# Nanobody substitutions against a Jeotgalicoccus IDEAL domain protein

The target is an IDEAL domain protein from Jeotgalicoccus, with the sequence: MEKRTINILSQKRAFLDAINDLSSDMVLQDSIKAYYRELYNEKIETALIVKDKETFIKYTDLLNEL

The starting nanobody, numbered sequentially along its chain, is: QVQLVESGGGLVQAGGSLRLSCAASGFTSSILYMAWYRQAPGKEREWVAAIAVIFGIIKYADSVKGRFTISRDNAKNTVYLQMNSLKPEDTAVYYCYVYSGGRYWGQGTQVTVSA

Computed backbone of the complex, before any changes:
Amino acid sequence: MEKRTINILSQKRAFLDAINDLSSDMVLQDSIKAYYRELYNEKIETALIVKDKETFIKYTDLLNEL
Amino acid sequence: QVQLVESGGGLVQAGGSLRLSCAASGFTSSILYMAWYRQAPGKEREWVAAIAVIFGIIKYADSVKGRFTISRDNAKNTVYLQMNSLKPEDTAVYYCYVYSGGRYWGQGTQVTVSA
Repeated sequence: MEKRTINILSQKRAFLDAINDLSSDMVLQDSIKAYYRELYNEKIETALIVKDKETFIKYTDLLNEL
Repeated sequence: QVQLVESGGGLVQAGGSLRLSCAASGFTSSILYMAWYRQAPGKEREWVAAIAVIFGIIKYADSVKGRFTISRDNAKNTVYLQMNSLKPEDTAVYYCYVYSGGRYWGQGTQVTVSA
């Protein structure tokens, strides 16, 4: 019973992973990009506040690569 | 009181040029960063170009490098975006952004580039 339960959970995880792979449409990709865009903007703003030029350049370059 | 007044948007044919202006006034804290963002219908707001005033650095998004130029008039606290070689893909509402003791956004100015 416990082995069967663990196997079912592993199958569900594999199924969800396959759905994620198949659902790589523009909407999902745009949502991931929007998340990182917001994160990088927050890092940029923090760098401005603490006058950290190196961190500002790093995250501005990462923002440009999205 | 803080004000960001944007101007210069409009309708232009592909290959044309526009110059956006954003006059910033009423700030009591040092302006650390001035930027332009844009948002096309159905898309996320996208960073376009910025001046990090505190570092003396100008940065551009890859999609606009070589076509857009950001500049600033320190005496007037005005930031400009010169947009050349415009493409239909540049169609968006363009927003002025200032970071100065907080985050400040303009109301936006529409830029429409027809084929």

All structures and outcomes here are computed predictions, and none has been confirmed by experiment.

## Contacts from the binder's loops

What does I57Y do in the binder's CDR2? It scores below the starting design, which remains the incumbent. The binder's I57 rests against the target's K53, F56 and I57. Tyrosine may fit this patch poorly, though the variant yields no reliable pose to inspect.

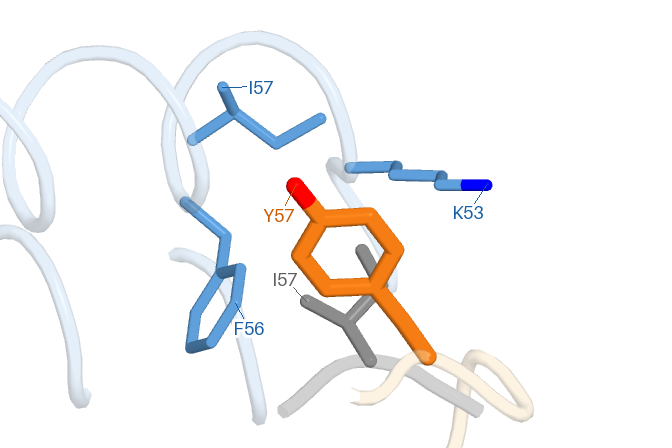
I57Y beside target K53, F56 and I57, with the old side chain gray, the new one orange and target residues blue, as in all close-ups. Each close-up shows one of several predicted models, with close polar atoms joined by dashes; the description keeps to bonds found in a majority of the models.

How does Y97F in CDR3 fare? It is predicted to weaken binding and is dropped. The binder's Y97 forms a hydrogen bond with target E45, and phenylalanine keeps the ring but lacks the hydroxyl. Losing that bond is the likely cause, although the new binding geometry is uncertain.

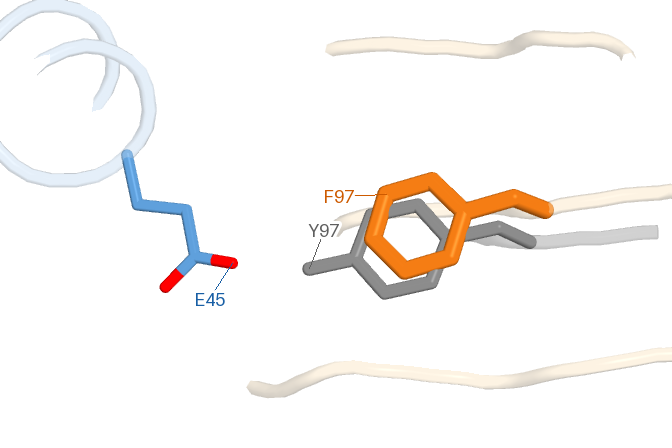
Y97F beside target E45.

What happens with L32I+K59R, in CDR1 and CDR2? The pair is predicted to be helpful and becomes the incumbent. The binder's I32 contacts target L48, as leucine did. Its K59 lay against target T60 and formed a salt bridge with D61. R59 keeps that bridge, packs against target F56, and hydrogen-bonds to T60 and the backbone of target I57.

In the framework, binder D62 now touches target N64, while binder W47 loses that contact. Arginine's broad guanidinium group can serve several partners at once, which could explain the gain, but neither substitution is tested alone.

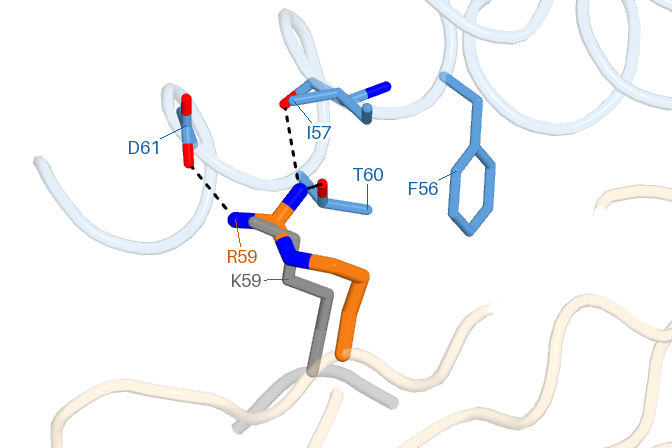
K59R beside target F56, I57, T60 and D61.

What is the effect of S29D+I54V, in CDR1 and CDR2? It is predicted to be tolerated, scoring about level with the incumbent, and is not carried forward. Binder position 29 has no lasting target contact as serine or aspartate. V54 leans on target K51 just as I54 does, so the extra carbon of isoleucine appears dispensable.

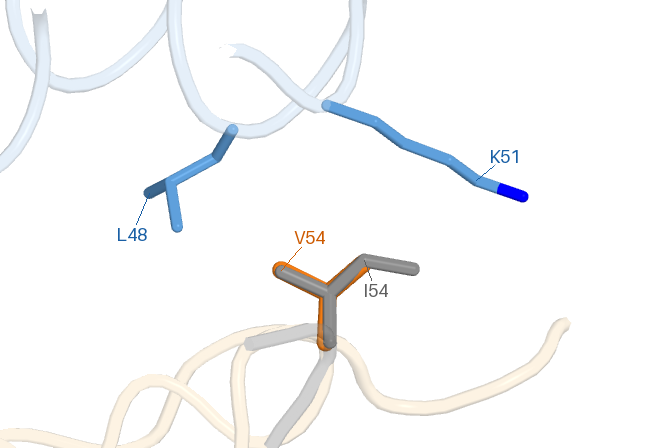
I54V beside target L48 and K51.

How does A52S+Y99W, in CDR2 and CDR3, compare? It scores below the incumbent. The binder's A52 touches target F56 and its Y99 touches target I49, both nonpolar partners. Serine adds polarity and tryptophan adds bulk. Either could be responsible, and no dependable pose emerges to separate them.

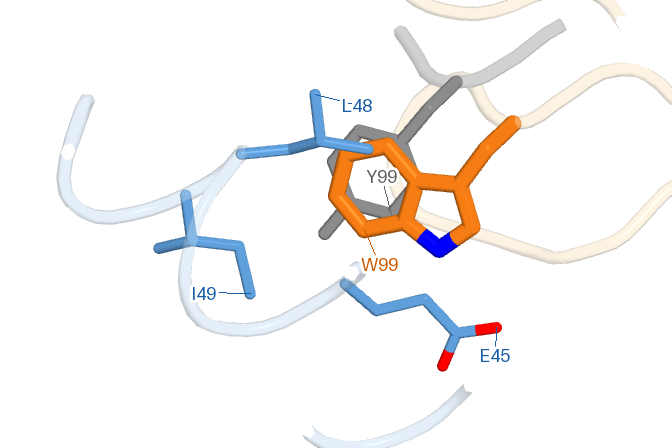
Y99W beside target E45, L48 and I49.

## CDR2 and its neighbours

What comes of F55L in CDR2? This substitution is predicted to be very damaging. The binder's F55 nestles among target L48, K51, D52, K53 and F56, whereas the leucine variant cannot be placed with confidence. Since leucine is also hydrophobic, the site seems to need the size or flat face of the ring.

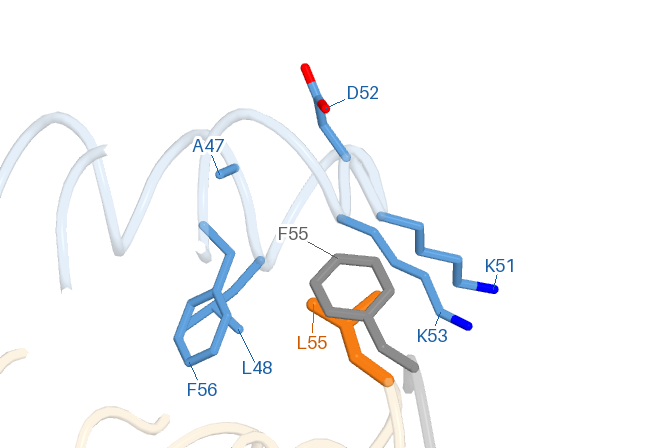
F55L beside target A47, L48, K51, D52, K53 and F56.

And what of I57L in the same loop? It is predicted to weaken binding. The binder's leucine reaches the same target residues as its isoleucine: K53, F56 and I57. The contacts therefore do not explain the loss. These side chains are isomers, so the position may be sensitive to where the chain branches.

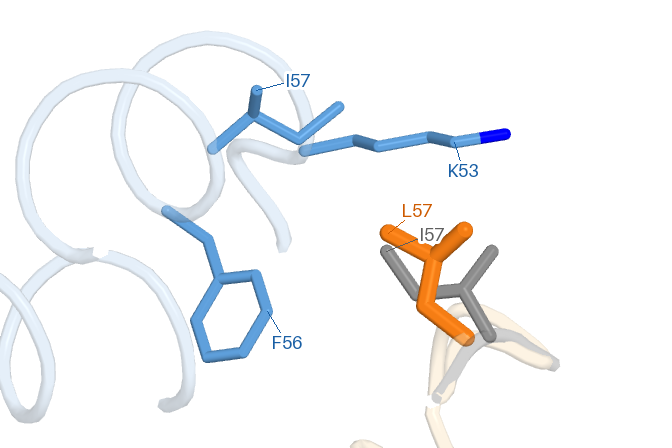
I57L beside target K53, F56 and I57.

How does the CDR2 pair I57V+R59V perform? It scores far below the incumbent. Valine at binder position 57 offers less surface to target K53, F56 and I57. At position 59 it cannot reproduce arginine's hydrogen bonds or its salt bridge to target D61. The pose is unresolved, and each substitution's share of the loss is unknown.

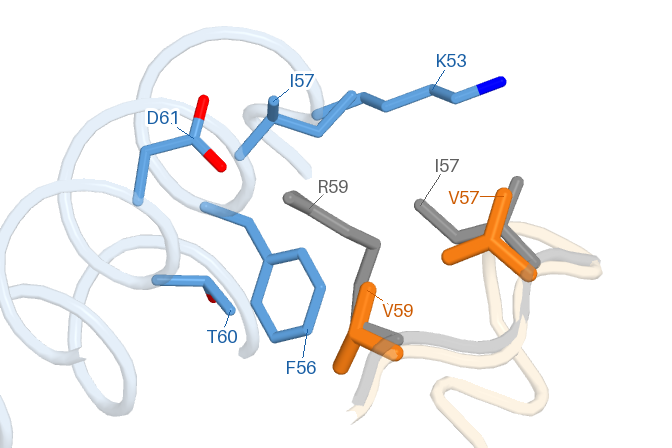
I57V+R59V beside target K53, F56, I57, T60 and D61.

What does Y33V+R59T do across CDR1 and CDR2? The predicted effect is very harmful, and no trustworthy pose is found. The binder's Y33 lies against target L48 and F56, a surface that valine would cover less fully. Threonine can hydrogen-bond, but it lacks the reach and charge that R59 brings to target D61. Either change, or both, may matter.

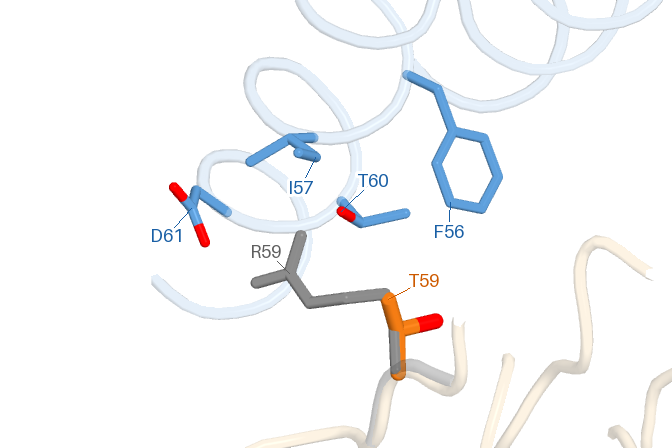
R59T, overlaid on the earlier design's pose, beside target F56, I57, T60 and D61.

Where does I32V+Y97F, in CDR1 and CDR3, stand? It scores far below the incumbent, with its placement on the target unclear. Valine shortens the binder side chain that meets target L48, while phenylalanine removes the hydroxyl that bonds to target E45. Y97F was already unfavorable in the starting design, so this result cannot be assigned to I32V alone.

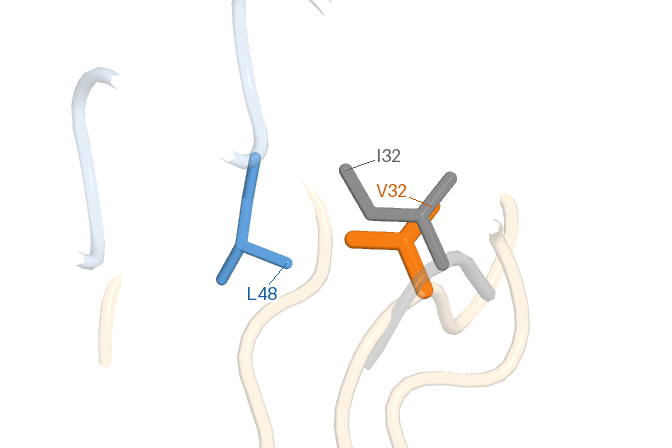
I32V beside target L48.

What follows from F55D+I57Y in CDR2? The pair is predicted to weaken binding greatly and gives no credible pose. Aspartate replaces the binder's ring with a negative charge near target L48, F56 and the acidic D52. Tyrosine again enlarges the side chain facing target K53, F56 and I57. Nearby target lysines might attract aspartate, but any such benefit appears insufficient.

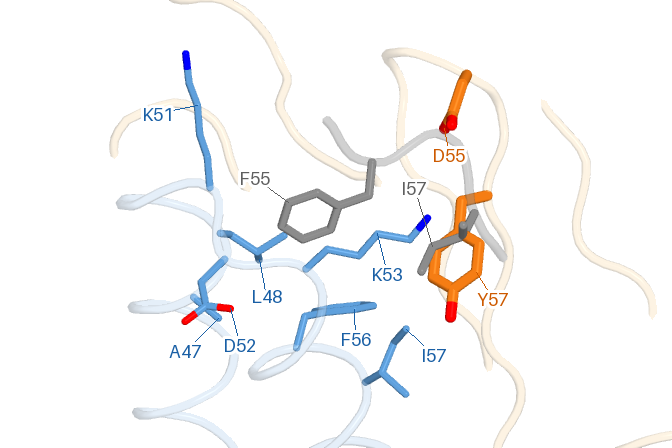
F55D+I57Y, overlaid on the earlier design's pose, beside target A47, L48, K51, D52, K53, F56 and I57.

How does R59Y in CDR2 fare by itself? It is predicted to be very damaging. The binder's R59 links target F56, I57, T60 and D61 through packing, hydrogen bonds and a salt bridge. Tyrosine's contacts cannot be read reliably here, but it has no positive charge and donates fewer hydrogen bonds, which plausibly accounts for the loss.

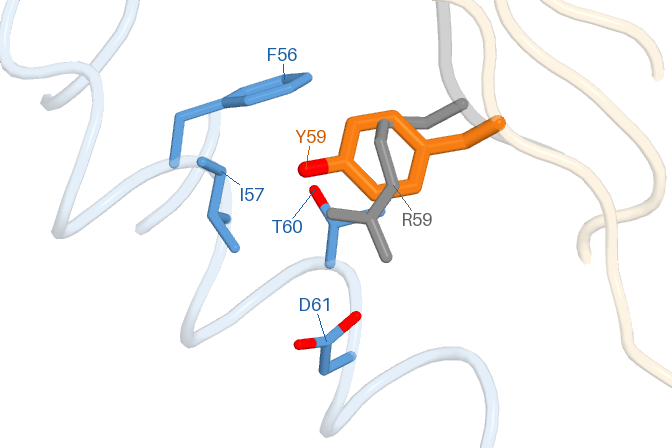
R59Y beside target F56, I57, T60 and D61.

## The surface around target L48 and F56

What is the result of Y33I in CDR1? The variant scores far below the incumbent and has no well-defined pose. The binder's tyrosine spans target L48 and F56. Isoleucine is hydrophobic but shorter and not flat, so nonpolar character alone seems inadequate at this position.

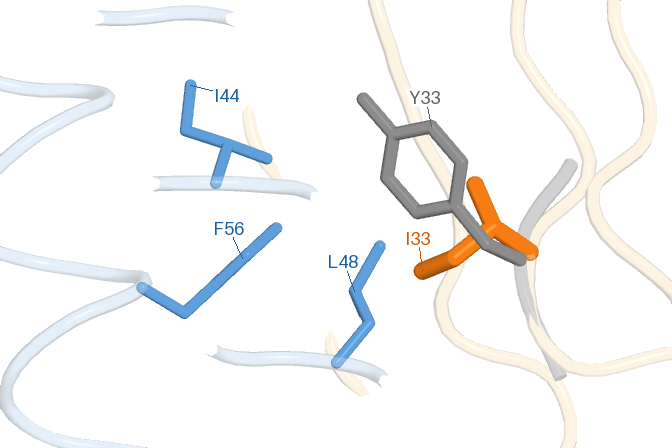
Y33I, overlaid on the earlier design's pose, beside target I44, L48 and F56.

What about A52P+I57A in CDR2? Together they are predicted to be very harmful. The binder's A52 and I57 both meet target F56, and the latter also reaches target K53 and I57. Proline may distort the backbone, while alanine removes most of a packing side chain. Without a convincing pose, neither explanation can be singled out.

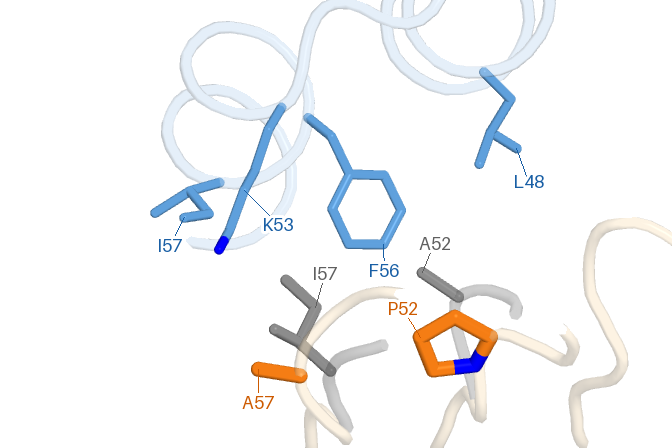
A52P+I57A, overlaid on the earlier design's pose, beside target L48, K53, F56 and I57.

How does Y33R in CDR1 turn out? It is predicted to weaken binding sharply, leaving the pose in doubt. Arginine has ample length, but it brings a flexible, charged group to where the binder's tyrosine covers target L48 and F56. Taken with Y33I, this suggests that the aromatic ring matters.

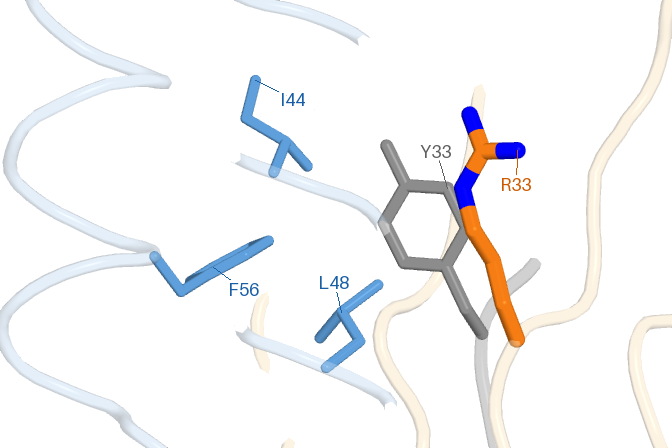
Y33R beside target I44, L48 and F56.

## CDR3 and the helix carrying target E45

What does Y99M do in CDR3? It scores far above the incumbent and takes its place, with L32I+K59R retained. In the previous incumbent, the binder's Y99 touches only target I49, whereas M99 lies along E45, L48 and I49. Binder Y97 also gains packing against target E45, while binder R103 gives up its packing there. A slender, flexible methionine may follow the helix surface more closely than a rigid ring.

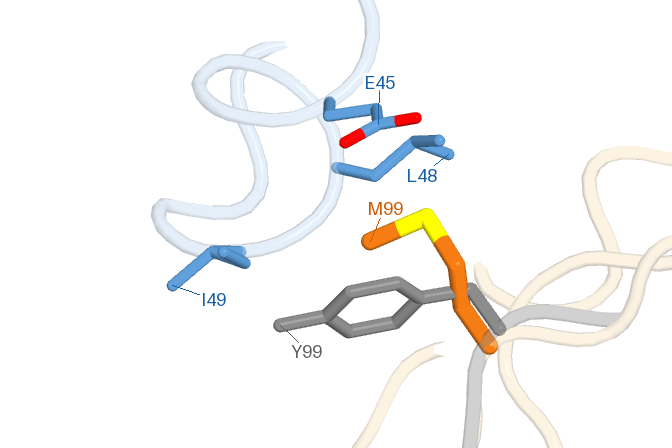
Y99M beside target E45, L48 and I49.

What happens at that position with M99F? It is predicted to be very damaging, so methionine stays. The binder's F99 still touches target E45, L48 and I49, but its surroundings change. Binder Y97 loses its packing on target E45, and binder Y60 loses a backbone hydrogen bond to target N64.

In exchange, binder Y37 hydrogen-bonds to target N41, and binder R103 forms a salt bridge with E38 and packs against E45. These gains evidently do not compensate. The ring may shift how the nanobody sits, which would fit methionine also outscoring tyrosine.

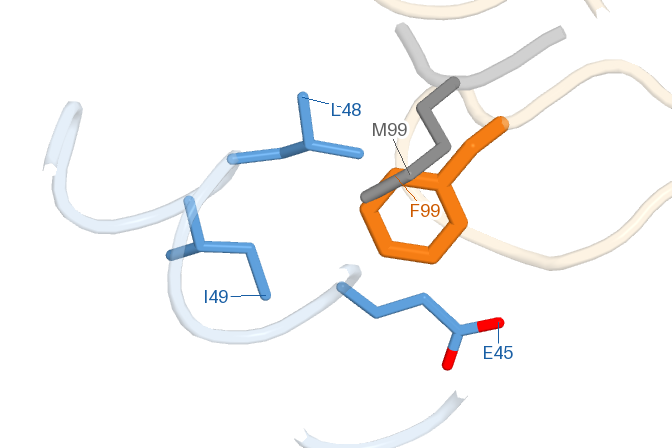
M99F beside target E45, L48 and I49.

## CDR2 near target K51 and D61

How does I54W+R59Y in CDR2 compare? It scores far below the incumbent. The binder's W54 contacts target K51, as isoleucine does, and gains no new partner. Y59 packs against target F56, I57, T60 and D61 and hydrogen-bonds to D61, but arginine's salt bridge and its bonds to T60 and the I57 backbone are gone.

Framework contacts from binder E44 to target A34 and from binder D62 to target N64 also lose their packing. R59Y was very unfavorable in the previous incumbent and could explain much of this, leaving the effect of I54W unknown.

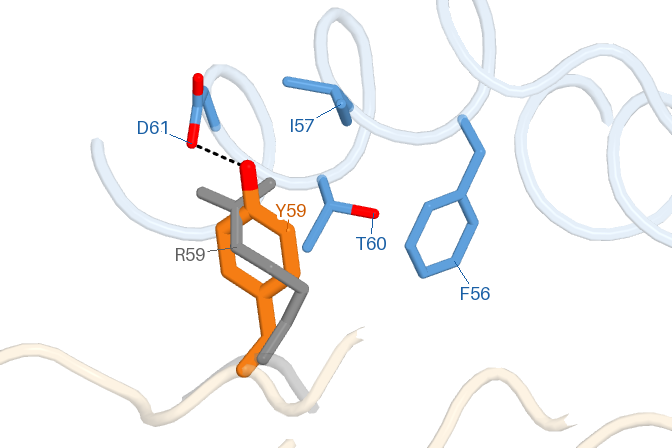
R59Y beside target F56, I57, T60 and D61.

What is the effect of I54K in CDR2? It is predicted to be very harmful. The binder's I54 rests on target K51, so lysine would bring like charges together. Repulsion is a reasonable inference, although the variant's pose is too uncertain to show it.

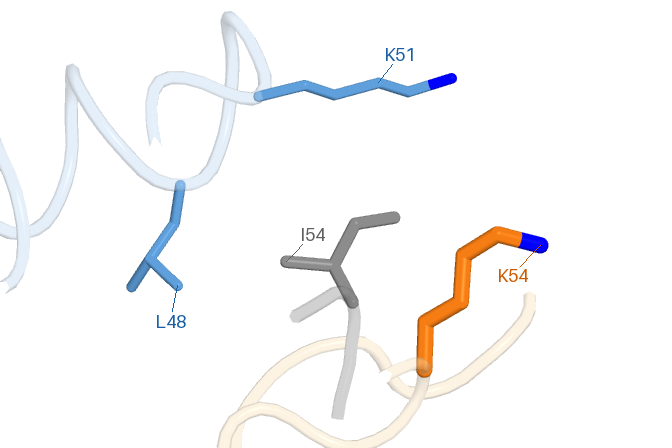
I54K, overlaid on the earlier design's pose, beside target L48 and K51.

## What the target wants from a binder

The best design carries L32I+K59R+Y99M and scores far above the start, with moderate confidence in its predicted interface. Its sequence is: QVQLVESGGGLVQAGGSLRLSCAASGFTSSIIYMAWYRQAPGKEREWVAAIAVIFGIIRYADSVKGRFTISRDNAKNTVYLQMNSLKPEDTAVYYCYVMSGGRYWGQGTQVTVSA

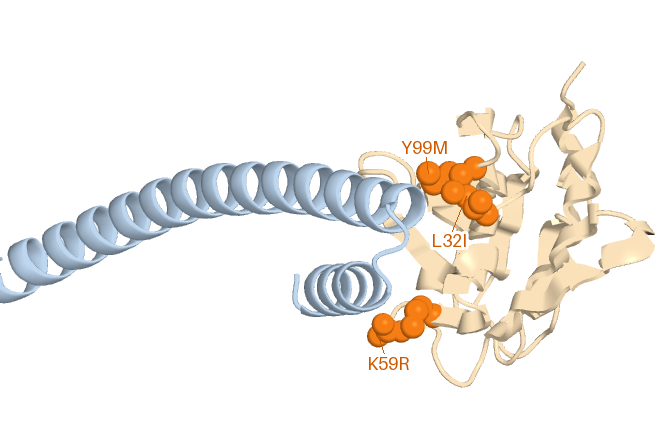
The final complex, with the target pale blue, the binder pale orange and side chains that differ from the start shown as orange spheres.

The predictions favor closely fitted nonpolar cover over target L48 and F56. On the binder, that means aromatic rings at Y33 and F55 and isoleucine at 57, where even leucine scores lower. I32 and A52 complete the patch, although their individual preferences are not isolated. Binder position 54, against target K51, suits isoleucine and appears to accept valine.

Around that patch, the predictions favor flexible methionine at binder position 99, along target E45, L48 and I49, and the hydroxyl of binder Y97 for target E45. Arginine at binder position 59 suits target D61, T60 and the I57 backbone. Binder R103 pairs with target E45, and framework residues E44, W47, Y60 and D62 extend the interface, but no variant tests these positions.

The substitutions to avoid, on these predictions, are those that remove the rings at binder positions 33 and 55, reshape 57, take the positive charge from 59 or the hydroxyl from 97, put a ring back at 99, or set lysine at 54 opposite target K51.